Substitutions in a minibinder against a Bacteroidota thioredoxin domain-containing protein

The site on this Bacteroidota thioredoxin domain-containing protein posed a problem of mixed chemistry. Formed largely by loops, it placed a tryptophan and a few aliphatic side chains among hydroxyl, amide and charged groups. A binder had to cover nonpolar surface while leaving the neighboring polar groups with water or another hydrogen-bonding partner.

Target sequence: MKTVKSIFTSMILALMVSASVMAQSEPKVVAVVNKADWCPVCQANGERAMAAFMNNNKDGAIKFVANDLTSTETRDKSAEELKSVGLEQAAGKVQGTGLVSFYNPKTKTLLNQISVASSDAELVAAMLTAKKEIK

Starting minibinder, 86 residues: MSDKEKLELIKEYLKEAKEAKRFLSKVFADNPKMMSYLDRFEYLIDKLWDYVENNDEYDYDTREMLMDVMNLREYLKRKYEEKLAQ

Co-folded model of the target and the binder:
């Protein structure tokens, strides 16, 4: 009776609210993370750096893409992902591991770059710089 | 030390790294995961060699590529030492 209609209505509203909350605007910046299992800077700093980034990316303005350079297989898989965001050539020019490169995905231009060994404050500042450069 | 002298030292290091790759490929021949790392190691060596052959400067990219070769070589050395300890 009332219970069946109320459950149905609540389910529909919950689905509508959930869909609205999960809908995100397209990211303005793509950050490419050059990493490898054999990279000491990555081993020492990787988890900390990613936590700093994620804690300061609640608006979803920056999309993070892993460029895993551990082996030929991981590098080739990463290149496919980079190609899907249009950044394979631009990211392929960047040498080294333990680096984060921020790109404008439309123009393919490098906006900013930072080592994961940097402090949390410096990592967050690099994000803000990249977001500012797009505007 | 001049950039020319640095690049010559890098070439000598890469020759030694290539010898290490050949040796470790025999040691790890039946280990597909280690062979995939050794394939990557050879790629990094060859890439840096090519770059140094076509550039006269010790630039930022040379330094980064050299660090990657050195880091992977050290990783492979530790894996070899672990294998010997078994």
């Amino acid at each position: 009776m009332k219970t069946v209609k109320s459950i149905f209505t609540s389910m529909i509203l919950a689905l509508m609210v959930s869909a609205s909350v999960m809908a995100q605007s397209e990211p303005k910046v793509v950050a490419v993370v050059n990493k490898a299992d054999w990279c000491p800077v990555c081993q020492a700093n990787g988890e900390r750096a990613m936590a700093a980034f994620m804690n300061n990316n609640k608006d979803g303005a920056i999309k993070f893409v892993a460029n895993d350079l551990t082996s030929t297989e991981t590098r080739d898989k990463s290149a496919e992902e980079l190609k899907s965001v249009g950044l394979e050539q631009a990211a392929g020019k960047v040498q080294g591991t333990g680096l984060v490169s921020f790109y404008n995905p439309k123009t393919k231009t490098l906006l900013n770059q930072i080592s994961v060994a940097s402090s949390d404050a410096e990592l967050v500042a690099a994000m803000l710089t990249a977001k500012k450069e797009i505007k | 030390m001049s950039d020319k002298e640095k690049l010559e030292l890098i070439k000598e290091y890469l020759k030694e790294a290539k010898e290490a790759k050949r040796f470790l490929s025999k040691v790890f021949a039946d280990n597909p995961k280690m062979m995939s790392y050794l394939d990557r190691f050879e790629y990094l060596i060859d890439k840096l060699w090519d770059y140094v052959e076509n550039n006269d400067e010790y630039d930022y990219d040379t330094r980064e590529m050299l660090m990657d070769v050195m880091n992977l070589r050290e990783y492979l050395k530790r894996k070899y030492e672990e294998k010997l300890a078994q």

All structures and changes in binding were computational predictions, and none was confirmed by measurement. In the starting model, binder helix 2 lay against target D37, W38 and L69 to S71 and also reached target Q95, while helix 3 met target W38, P40 and Q95 to T97. Each mutant was made from the running best, initially the starting design, and compared with it.

(1) Y37M replaced a tyrosine in binder helix 2 that hydrogen-bonded to target D37 and rested against target T70 and S71. The predicted verdict was a severely impaired binder. The mutant could not be placed reliably on the target. Methionine lacks both the ring and the hydroxyl, and the starting interface may have depended on either.

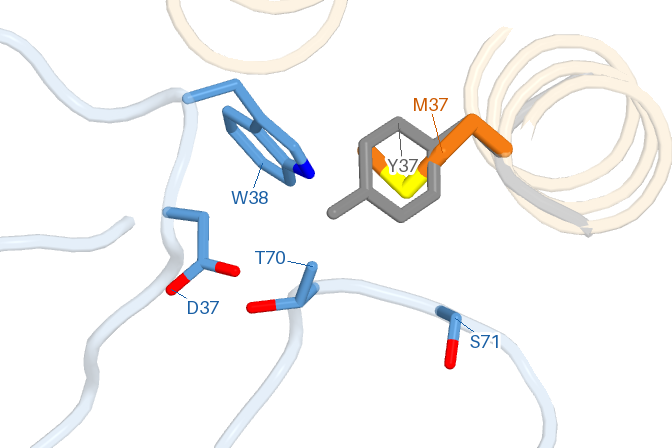
Y37M overlaid on the earlier pose, with the old side chain in gray, the new one in orange and target D37, W38, T70 and S71 in blue. Dashes in these pictures mark polar contacts in a single prediction; the text follows the consensus of the predictions, so the two can differ.

(2) D39G removed a helix 2 aspartate that only grazed target T72. Computed against the running best, the outcome was strongly negative for binding. No dependable complex emerged. So faint a contact did not explain the loss, which suggested an indirect role for the aspartate.

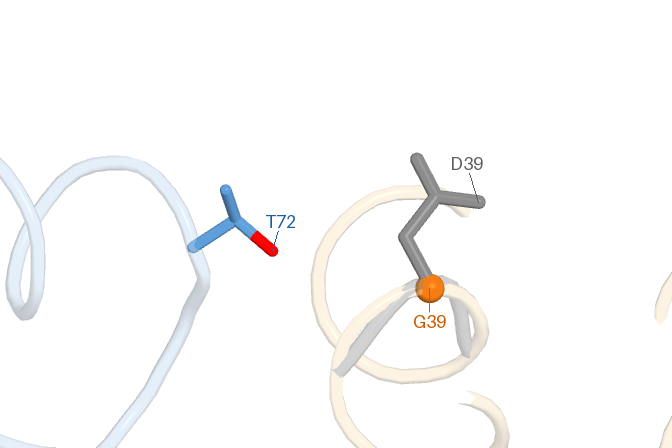
D39G overlaid on the earlier pose, beside target T72.

(3) L44G removed a helix 2 leucine that lay against target W38. The prediction was a large regression from the running best. The model gave no convincing bound arrangement. Glycine probably left part of the indole ring uncovered and may also have loosened the helix.

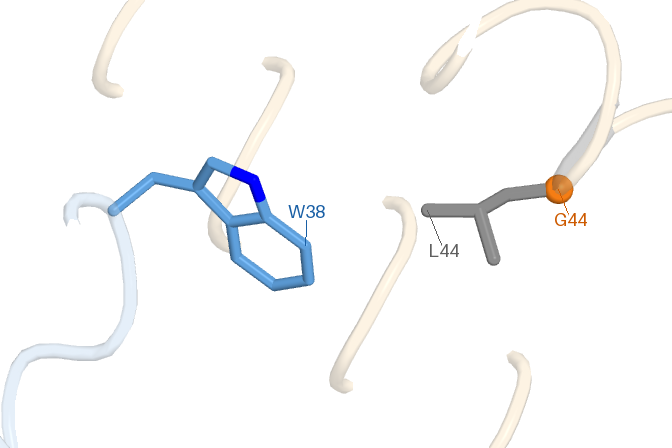
L44G overlaid on the earlier pose, beside target W38.

(4) D61V exchanged a helix 3 aspartate in contact with target Q95 for valine. The substitution was predicted to be highly detrimental to binding. The binder's position became uncertain, perhaps because a nonpolar, β-branched residue suited neither the helix nor the target's amide.

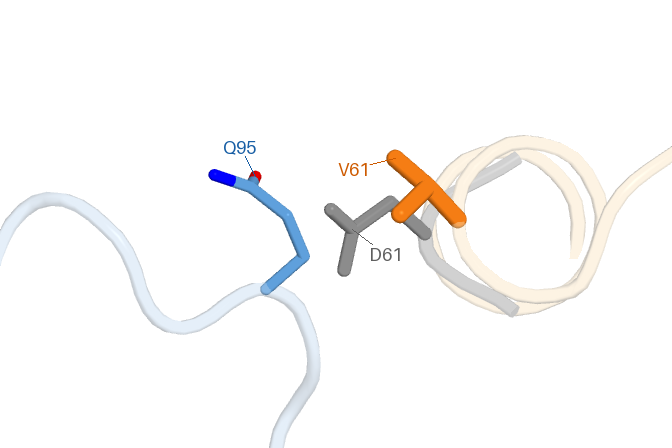
D61V beside target Q95.

(5) L72P put proline in place of a helix 3 leucine that touched target W38. One would expect this mutant to bind far more weakly than the running best. No reliable pose was found. Proline lacks a backbone amide hydrogen and probably distorted the helix where it passed the tryptophan.

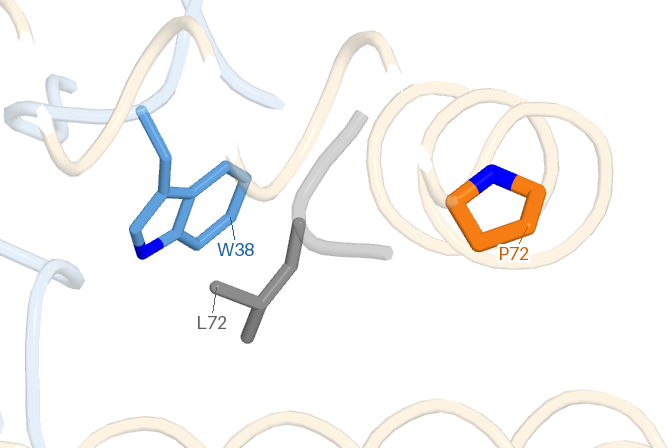
L72P overlaid on the earlier pose, beside target W38.

(6) L44F enlarged the helix 2 leucine that abutted target W38. The computed verdict was a greatly impaired binder, and its placement on the target was unresolved. Together with L44G, this suggested a space fitted to leucine, which glycine underfilled and a rigid phenyl ring crowded.

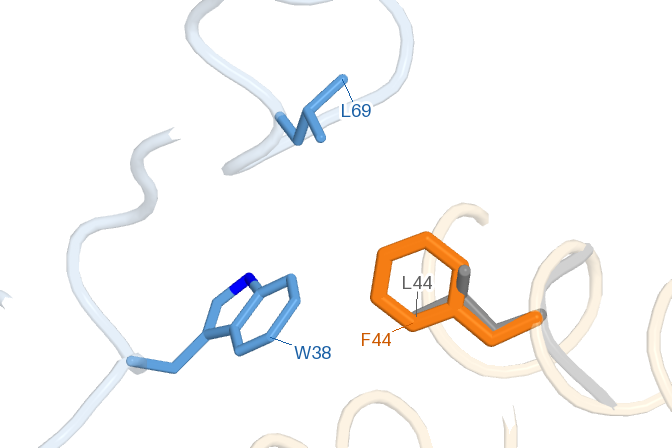
L44F overlaid on the earlier pose, with target W38 and L69.

(7) R40K altered a helix 2 arginine that hydrogen-bonded to the backbone of target L69, contacted target L69 and S71, and lay near the like charge of target R75. The modelled outcome was strongly negative for binding. No credible complex was obtained. Lysine presumably kept the repulsion while giving up the flat guanidinium group and its contacts.

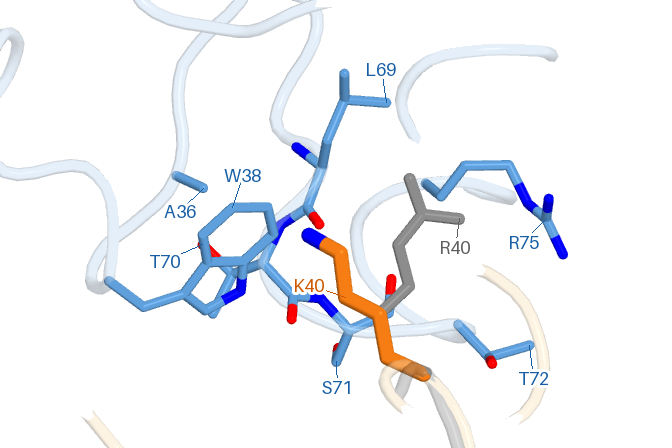
R40K overlaid on the earlier pose, with target residues including W38, L69, S71 and R75.

(8) E64Q converted a helix 3 glutamate that rested on target Q95 into its amide. The prediction was an improvement on the running best. Binder Q64 touched the same target residue, so the contacts did not account for the gain, although a neutral amide may have been easier to bury partially than a carboxylate. E64Q was carried forward.

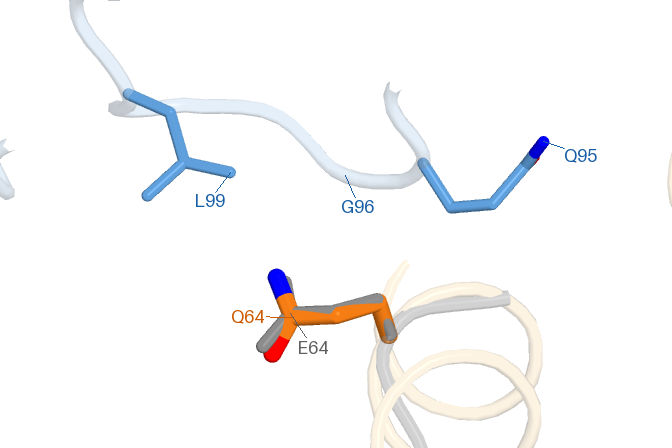
E64Q with target Q95, G96 and L99.

(9) D68G, made on the E64Q design, removed a helix 3 aspartate that contacted target W38 and G96 and hydrogen-bonded to target T97. It was predicted to be very detrimental to binding. The mutant had no well-defined pose, plausibly because glycine could not bridge the two target loops as aspartate had.

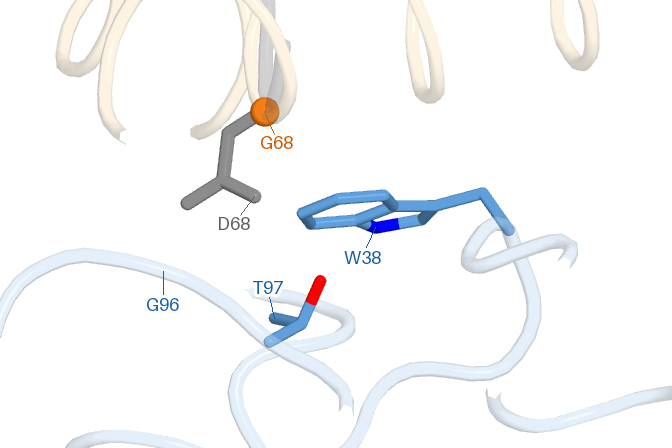
D68G overlaid on the earlier pose, with target W38, G96 and T97.

(10) L72G stripped the side chain from the helix 3 leucine adjoining target W38. Much weaker binding would be expected than for the running best. The complex could not be modelled with confidence. As with proline, lost nonpolar contact and a less stable helix were both possible causes.

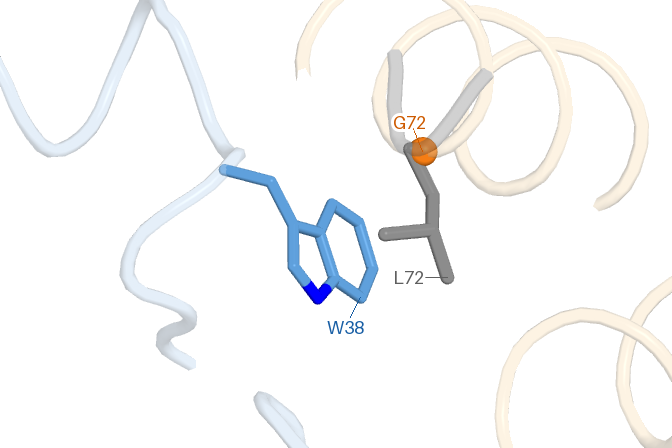
L72G overlaid on the earlier pose, beside target W38.

(11) Y37M and Y60R were introduced together. In the running best, binder Y37 in helix 2 lay against target T70 and S71, now without its hydrogen bond to target D37, and binder Y60 in helix 3 only brushed target L99 and Q113. The predicted verdict was a greatly improved binder. Binder R60 hydrogen-bonded to target Q113, whereas M37 made just glancing contact with target W38, T70 and S71. Elsewhere, the backbones of binder S36 and R40 gained hydrogen bonds to target T72, and binder Q64 reached target G96. The long arginine may have anchored helix 3 while the slimmer methionine let helix 2 settle. Y37M alone had fared badly, but on the starting design, and Y60R was not tried alone, so the credit could not be assigned. Both were carried forward with E64Q.

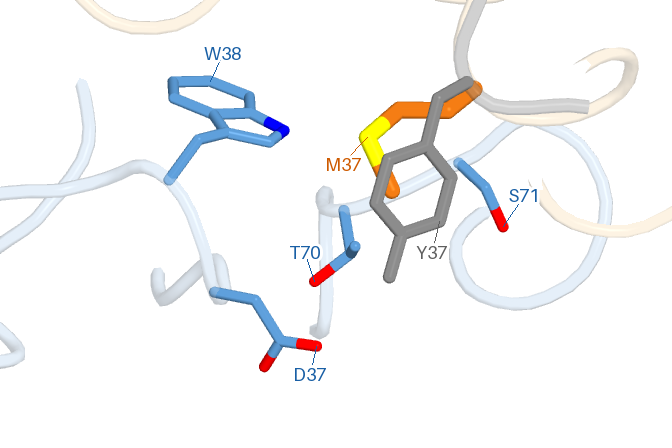
Y37M with target D37, W38, T70 and S71.

(12) D39A shortened the helix 2 aspartate that lightly touched target T72. Computed against the new running best, the outcome was strongly negative for binding. The alanine made no persistent target contact, the pose shifted, and binder S36 lost a hydrogen bond to the backbone of target T72. Since alanine favors helices, flexibility could not explain both this result and D39G. The aspartate may instead have helped to position the turn carrying S36.

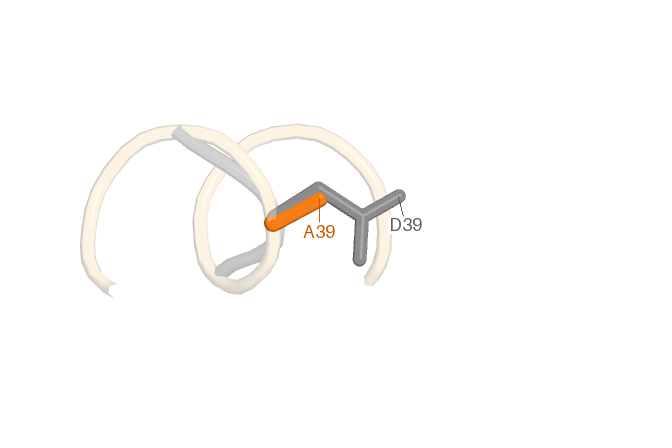
D39A, with the old binder overlaid on the new pose and no target residue near enough to draw.

(13) D39T put threonine in place of the same aspartate, at the margin of target T72. A large regression from the running best was predicted, with no trustworthy bound structure. Polarity alone apparently did not suffice. The charge or shape of aspartate may have mattered, although its target contacts did not show how.

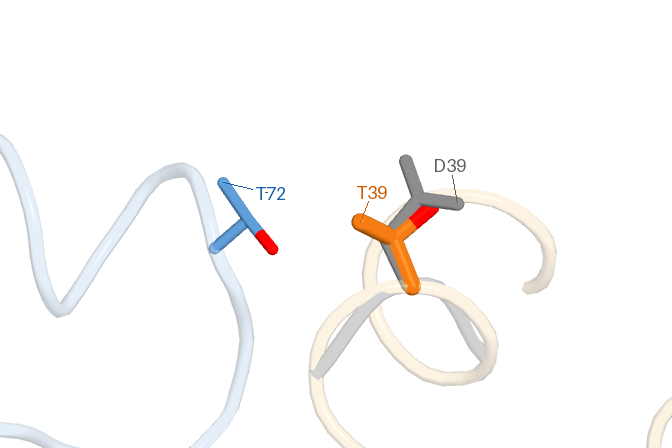
D39T overlaid on the earlier pose, beside target T72.

(14) S36H replaced a helix 2 serine that shared a backbone-to-backbone hydrogen bond with target T72 and bonded through its hydroxyl to the backbone of target T72 and E73. The substitution was predicted to be severely detrimental to binding. The binder could not be reliably positioned. An imidazole ring was probably too bulky for so close an approach to the target's main chain.

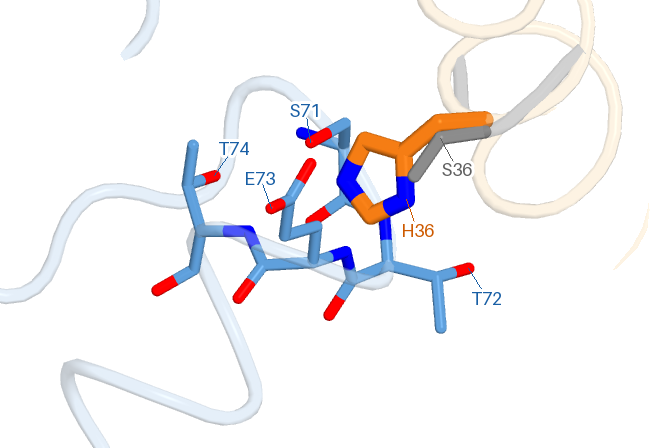
S36H overlaid on the earlier pose, with target S71, T72, E73 and T74.

(15) R40F replaced the helix 2 arginine that hydrogen-bonded to the backbone of target L69, touched target L69 and S71, and sat near target R75, with its own backbone bonded to target T72. One would expect this mutant to bind more tightly than the running best. Binder F40 nestled among target W38, L69, S71, T72 and R75, and the hydroxyl of binder S36 switched from the backbone of target T72 to its side chain. Unlike lysine, phenylalanine removed the like charge and offered a broad, flat surface, which probably outweighed the lost hydrogen bonds. R40F was carried forward.

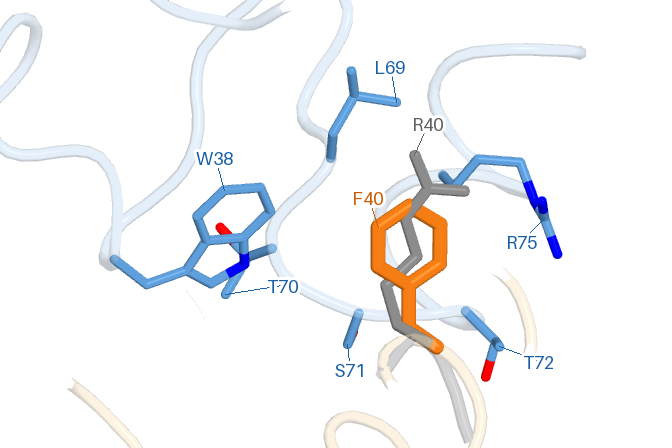
R40F with target W38, L69, T70, S71, T72 and R75.

(16) L72M exchanged the helix 3 leucine on target W38 for an unbranched nonpolar residue. The computed verdict was a roughly equivalent binder. Methionine kept the tryptophan contact, while binder N71 lost its own and binder Y75 gained one with target D37. A flexible side chain of similar size seemed able to stand in for leucine, but the substitution was not kept.

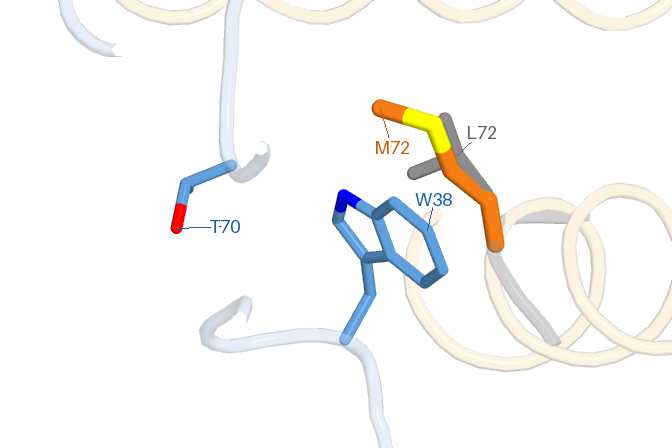
L72M with target W38 and T70.

(17) D68R and L72Q were combined in helix 3. Binder D68 had touched target W38 and G96 and hydrogen-bonded to both the backbone and side chain of target T97, and binder L72 had rested on target W38. The modelled outcome was strongly negative for binding, and no clear pose emerged. Arginine may have broken the bonds to T97, and glutamine may have been too polar beside the indole, but the two effects could not be separated.

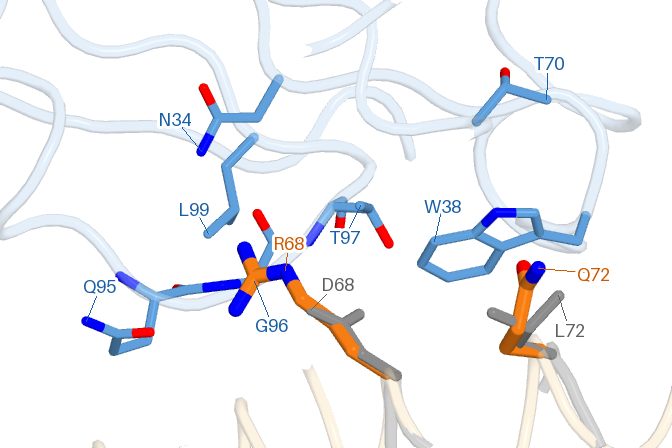
D68R and L72Q overlaid on the earlier pose, with target residues including W38, T70, G96 and T97.

(18) L72Y placed tyrosine at the helix 3 position where leucine met target W38. The prediction was a steep regression from the running best. Binder Y72 still touched the tryptophan and added a hydrogen bond to the backbone of target T70. However, binder F40 and N71 lost contact with target W38, and binder S36 lost a hydrogen bond to target T72. The larger ring apparently gained its bond at its neighbors' expense.

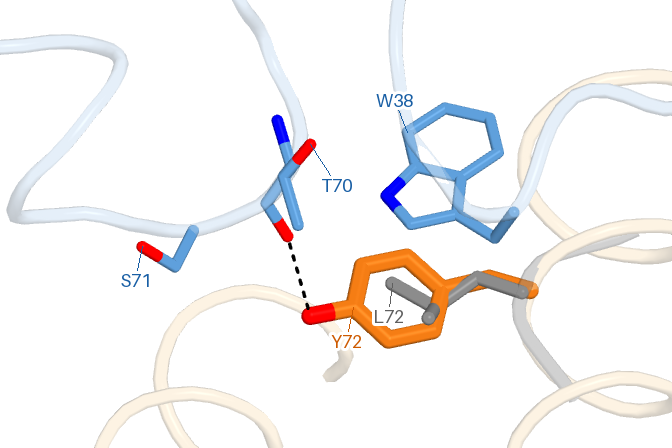
L72Y with target W38, T70 and S71.

(19) Y75I replaced a helix 3 tyrosine that leaned on target W38. It was predicted to be highly detrimental to binding. The bound geometry was left uncertain. The shorter, β-branched isoleucine probably could not reproduce the aromatic ring's contact with the indole.

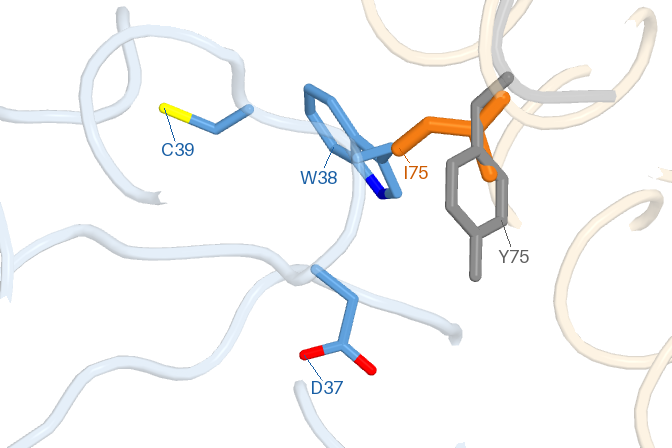
Y75I overlaid on the earlier pose, with target D37, W38 and C39.

The best design overall was mutant 15, which carried Y37M, R40F, Y60R and E64Q. Its interface was modelled with confidence, and it was predicted to bind far better than the starting design.

Final sequence: MSDKEKLELIKEYLKEAKEAKRFLSKVFADNPKMMSMLDFFEYLIDKLWDYVENNDEYDRDTRQMLMDVMNLREYLKRKYEEKLAQ

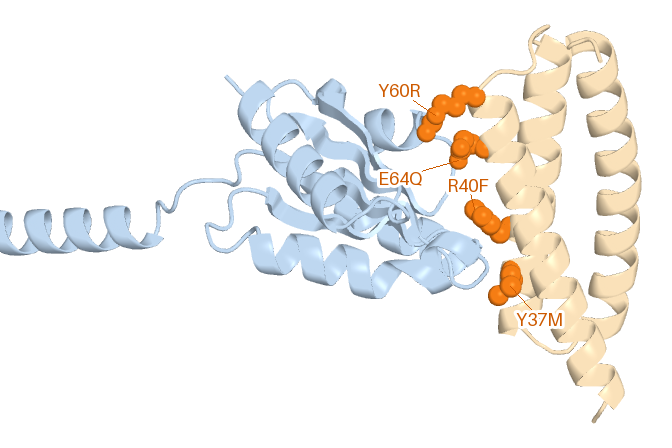
The whole final complex, with the target in pale blue, the binder in pale orange and the side chains that differ from the start as orange spheres.

The predictions favored a binder that enclosed target W38 with closely fitted side chains, supplied by F40 and L44 in helix 2 and D68, N71, L72 and Y75 in helix 3. They preferred leucine at binder position 44, leucine or methionine at 72, and the aromatic tyrosine at 75. At position 40, beside target R75, a neutral aromatic ring was favored over either basic residue.

Around this center, the predictions favored well-placed polar groups: a small serine at binder position 36 against target T72 and E73, aspartate at 68 bonded to target T97, and neutral glutamine at 64, which joined binder K47, D61 and M65 around target Q95. Arginine at 60, reaching target Q113, was favored as a pair with methionine at 37. Aspartate at 39 was preferred to every replacement tried, despite its minimal contact. The predictions argued against glycine or proline at the helical positions tested, aromatic rings at 44 or 72, added bulk at 36, and β-branched replacements at 61 or 75.